Q: The target is the probable bacterial transcriptional regulatory protein ENP76_00595, or a domain of it: MAGHSHWAQVKHKKALVDKRKSQLMNKLINTIIVCARTDPNPETNPKLRSCIEKAKEFGVSQETIERNIKKAQGRLDKSIIEEIILEAYAPGGIALLIKCATDNKNRTVGEVKRILNKYEGKLAEPGSVMWLFEEKGVLIIEKENFKEELIEKISDYLQDFQIKEDNVILYTSVENLFKTKVFLEKENIQILSTEIQFIPKNYVNIENKELEDKLNKLIDELLENNDVYEVYTNTK

The starting design is a 78-residue minibinder: DPVADALDRAVRETAGRTSLAARILRRLMRVAARRRRRSSGERLRRKLAVGRELLALVARGENPSGRAALSMMRVLKQ

Where do they meet?

A: At an acidic patch of target helix and strand. Residues numbered above 100 here are the target's; the rest are the binder's. On binder helix 2, L20 rests against I163, while R23 and R27 form salt bridges with E148 and E152. On helix 4, L70 nestles among S155 and L158 through F161, and R67 and K77 pair with D160 and D156. All structures and changes in binding are computed, not measured.

Q: Would one anticipate I24K+R74K to bind less well than the start?

A: Yes, weaker binding is anticipated. I24 has no stable contact, but R74 hydrogen-bonds to the L158 backbone. A shorter lysine might miss that bond, though the variant's placement is uncertain and either substitution could be responsible.

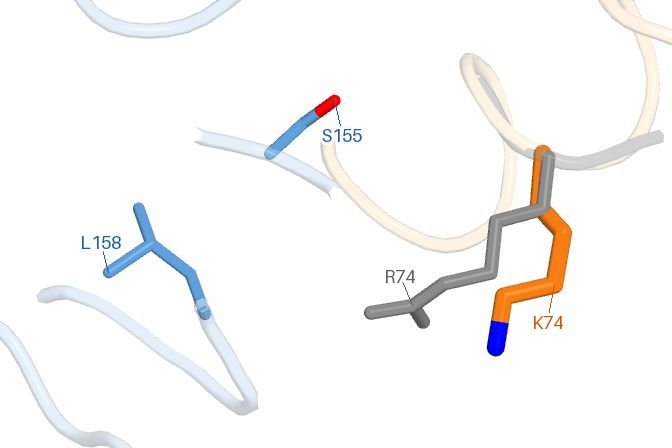
R74K beside target S155 and L158, with the old side chain gray, the new orange and target residues blue. Only one of the repeated predictions is pictured each time, with dashes for its possible hydrogen bonds; the text follows the consensus of the predictions, so the two can differ.

Q: Can I order R23D+R27M+M73R without worrying about losing binding?

A: No, binding likely drops sharply, and no reliable arrangement emerges. Both helix 2 salt bridges lose their positive partners, and aspartate may repel E148. M73, which lies against E152, also becomes charged.

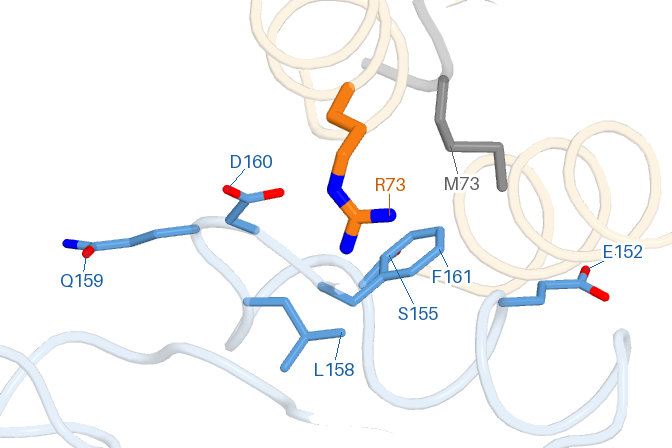
M73R overlaid on the earlier pose, near target E152, S155 and F161.

Q: Would R27F+M73Q give me a better binder?

A: No, a much worse one is predicted. Both original residues contact E152. Phenylalanine cannot keep the salt bridge and glutamine is more polar than methionine, but where they settle is unclear.

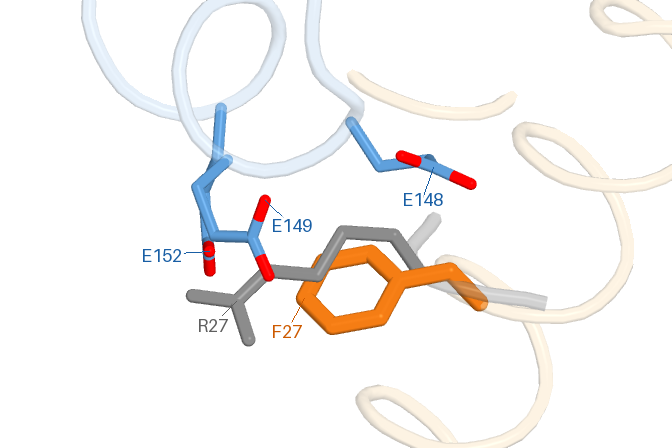
R27F near target E148, E149 and E152.

Q: Does I24N+R67Y+L70S weaken or strengthen binding?

A: It weakens predicted binding greatly, leaving no dependable fit. Serine is probably too small to fill L70's niche, and tyrosine lacks the charge that pairs R67 with D160.

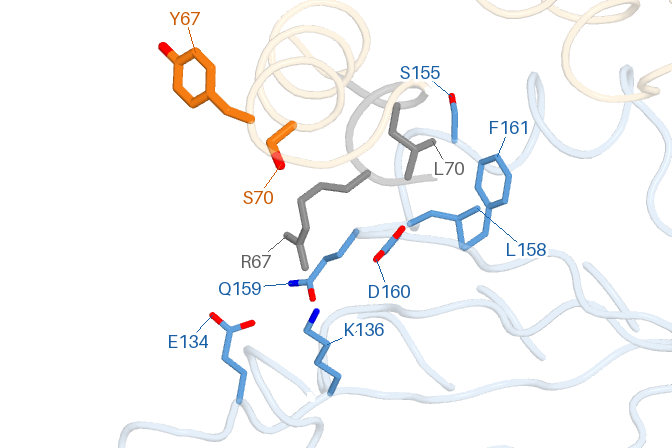
L70S and R67Y overlaid on the earlier pose, near target L158, D160 and F161.

Q: Which direction does binding move with L20F+L70K?

A: Steeply downward in the prediction, with the complex unresolved. Lysine would bring a charge against hydrophobic L158 and F161, a plausible cost, although the bulkier ring beside I163 may contribute.

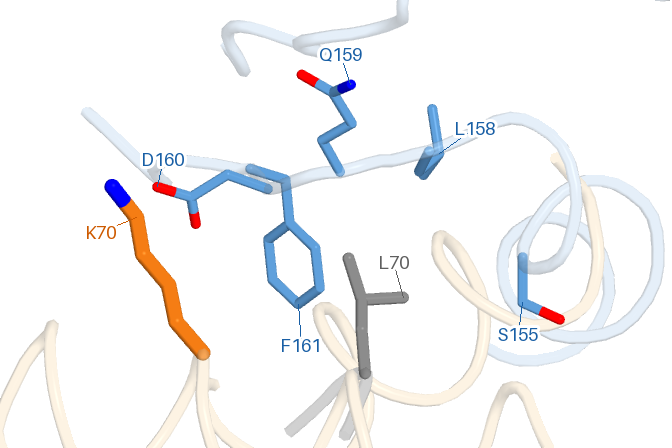
L70K overlaid on the earlier pose, near target S155, L158 and F161.

Q: Would one expect R35Q+N63D to bind less well than the running best?

A: No, one would expect better binding, and this becomes the running best. Neither position, in helix 2 and a loop respectively, holds a target contact before or after. Elsewhere, R74 gains a salt bridge to D156 and L76 meets E152, so the benefit may be indirect.

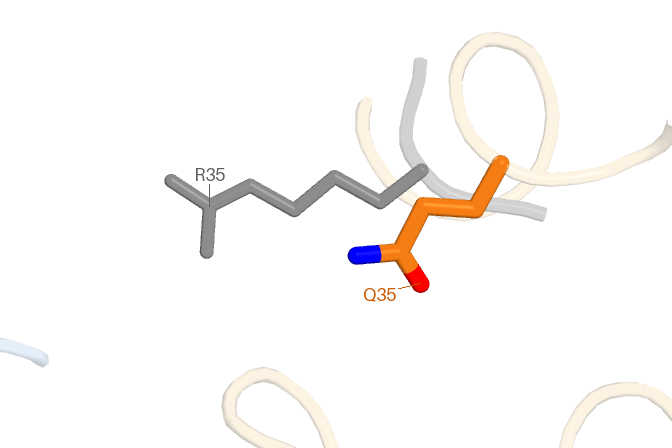
R35Q, with the old binder overlaid on the new pose and no target residue nearby.

Q: Building on that, can I order G66Y+R67G+L70D without losing binding?

A: No, a large loss is likely, and the binder finds no convincing position. Aspartate puts a negative charge near D160, whose partner R67 loses its side chain. Tyrosine may also crowd the spot where G66 grazes D160 and F161.

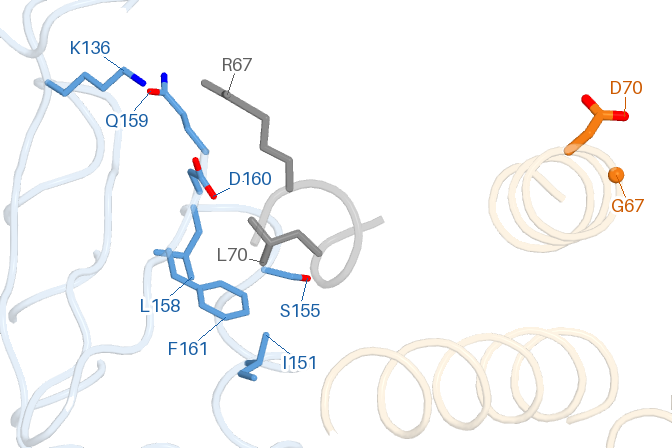
L70D and R67G overlaid on the earlier pose, near target L158, D160 and F161.

Q: Would ordering R27W+R67N+K77H improve on what I have now?

A: No, it is predicted to bind far worse. In the running best, R27 pairs with E149 and E152, R67 lies against D160, and K77 pairs with D156. The new contacts are uncertain, but stripping positive charge from this face probably suits the acidic site poorly.

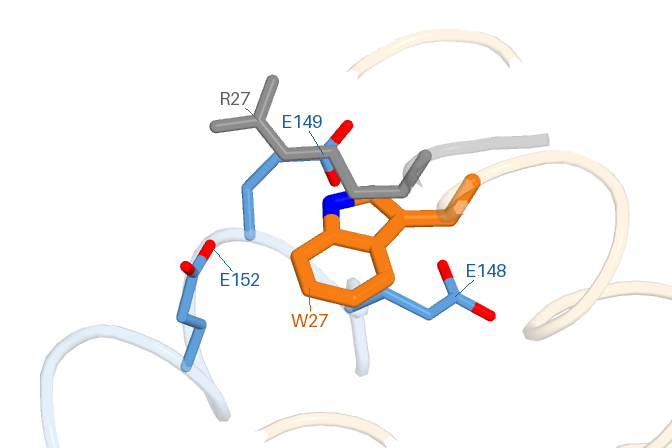
R27W near target E148, E149 and E152.

Q: Does G66Y+R67Y+L76H strengthen or weaken binding?

A: It weakens modelled binding severely, with no trustworthy docking. Adjacent tyrosines may be too bulky beside D160 and F161, while histidine may disturb L76's contact with E152.

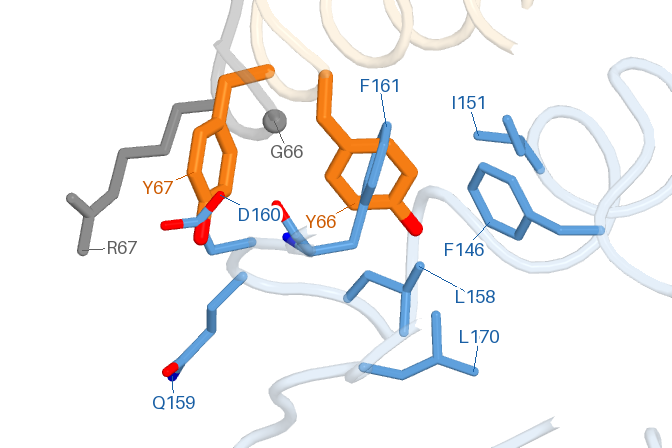
R67Y and G66Y overlaid on the earlier pose, near target Q159, D160 and F161.

Q: Which way does binding go with L20F+R74L+K77G?

A: Far downward, by prediction. L20, against F161 and I163, grows larger, and D156 loses both salt-bridge partners, R74 and K77. Glycine may also loosen helix 4. Without a settled structure, these causes remain inferences.

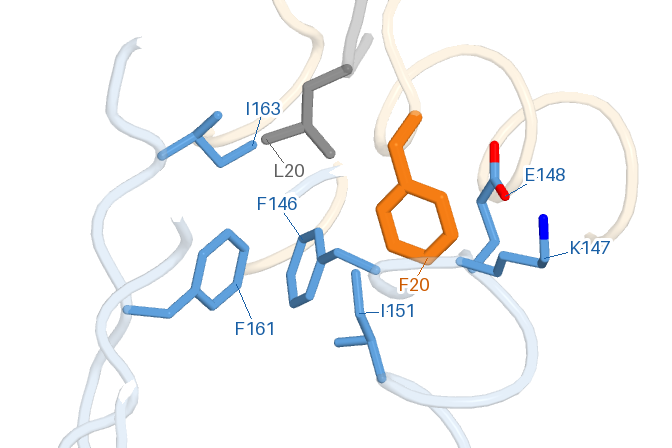
L20F overlaid on the earlier pose, near target F146, F161 and I163.

Q: Should I anticipate weaker binding from L20F+R23K+K77L?

A: Yes, weaker binding is anticipated. F20 adds contacts with F146 and E148, but K23 loses arginine's salt bridge to E148 and hydrogen bond to the F146 backbone. L77 only brushes E152, and both bridges to D156 disappear. The extra packing apparently cannot compensate.

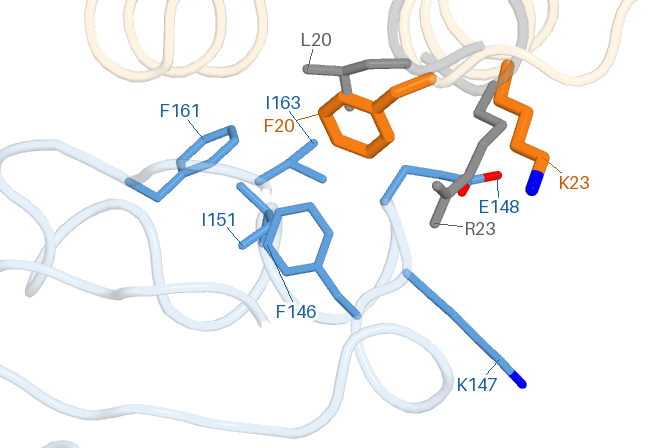
L20F and R23K near target F146, E148 and I163.

Q: Can I order D5A+R27E+E53Q and count on keeping binding?

A: No, binding likely falls a long way. Positions 5 and 53 stay off the interface, whereas E27 sets a negative charge beside E152, where arginine makes a salt bridge. R74's bridge to D156 also goes. Repulsion is the likeliest explanation, though this trial doesn't isolate it.

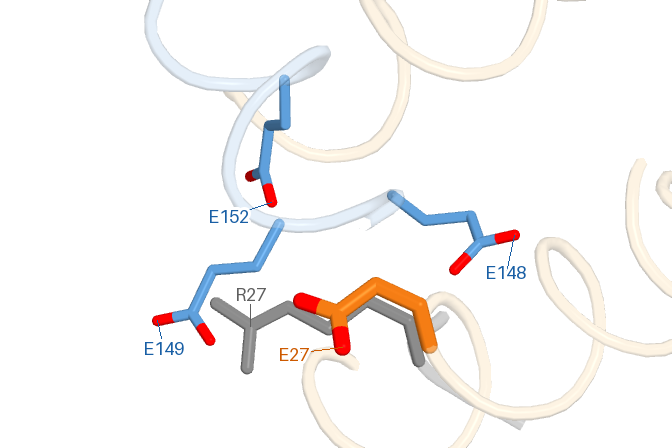
R27E near target E148, E149 and E152.

Q: Would G16D+R17Q give me a better binder?

A: No, a worse one is expected. These loop residues make no lasting target contact in either form. R23 and R74 even gain packing against F146 and S155, so the contacts don't explain the decline.

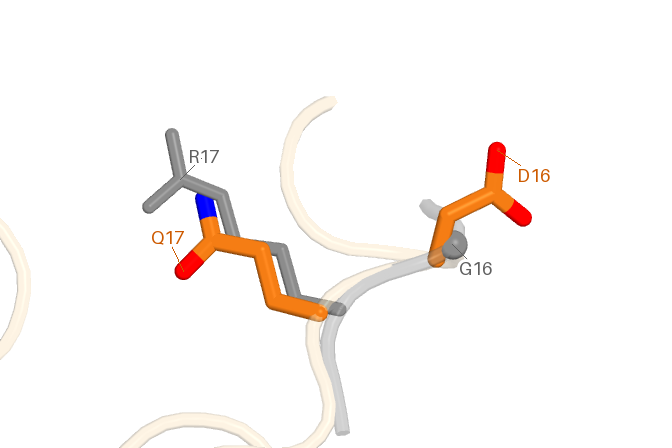
G16D and R17Q, with no target residue close enough to draw.

Q: Does R17Q+R36I+S71A weaken or strengthen binding?

A: It strengthens predicted binding, and all three substitutions join the running best. None engages the target directly, but the interface shifts: I24 gains F146 and E148, and L20 trades F161 for K143. R23's backbone hydrogen bond and R74's salt bridge are lost. The helices may seat better, but no single substitution can take credit.

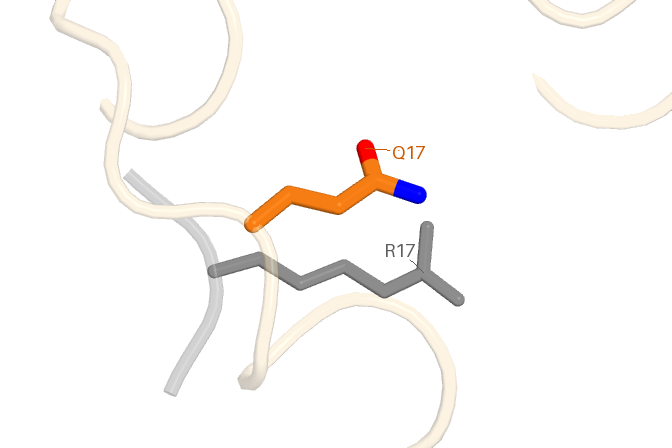
R17Q, with no target residue close enough to draw.

Q: Which direction does binding move with R23G+I24V?

A: Nowhere; predicted binding stays about flat, and the running best stands. Glycine gives up the E148 salt bridge, and valine only skims F146, E148 and F161, where isoleucine packs. Those contacts appear dispensable here.

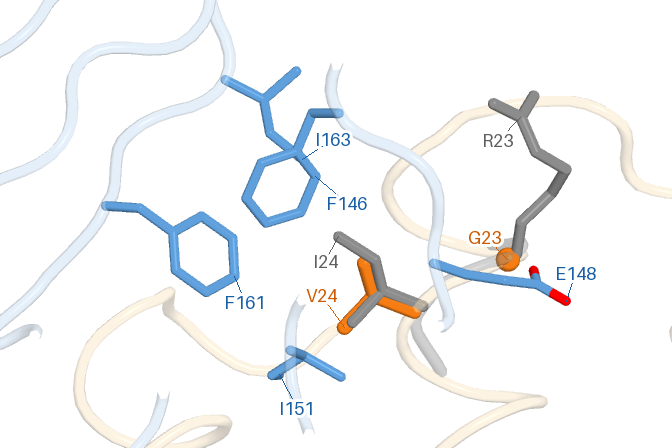
I24V and R23G near target F146, E148 and F161.

Q: Which design is best overall?

A: The one carrying R17Q+R35Q+R36I+N63D+S71A, predicted to bind far better than the start, with a confidently modelled interface: DPVADALDRAVRETAGQTSLAARILRRLMRVAARQIRRSSGERLRRKLAVGRELLALVARGEDPSGRAALAMMRVLKQ

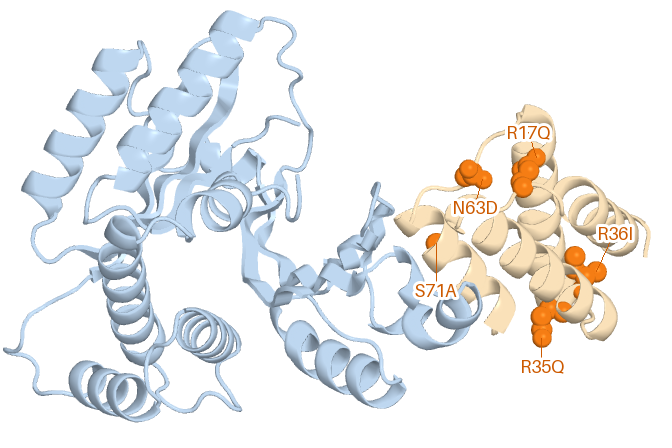
The final complex, with the target pale blue, the binder pale orange and substituted side chains as orange spheres.

Q: What does this target want from a binder?

A: The predictions favor hydrophobic packing bordered by positive charge. That means leucine at 70 against L158 and F161, supported by nonpolar L20, A69 and M73. Around them, R27 and R34 pair with E152, R67 with D160, and K77 with D156, while R74 hydrogen-bonds to the S155 backbone. Positions 23 and 24 seem to tolerate smaller side chains.

Because substitutions come in groups, each position's role is inferred. Still, the predictions favor keeping this face and varying residues outside it, while avoiding polar or charged residues at 70, acidic or neutral ones at 27, bulk at 66, and loss of positive charge at 67 and 77.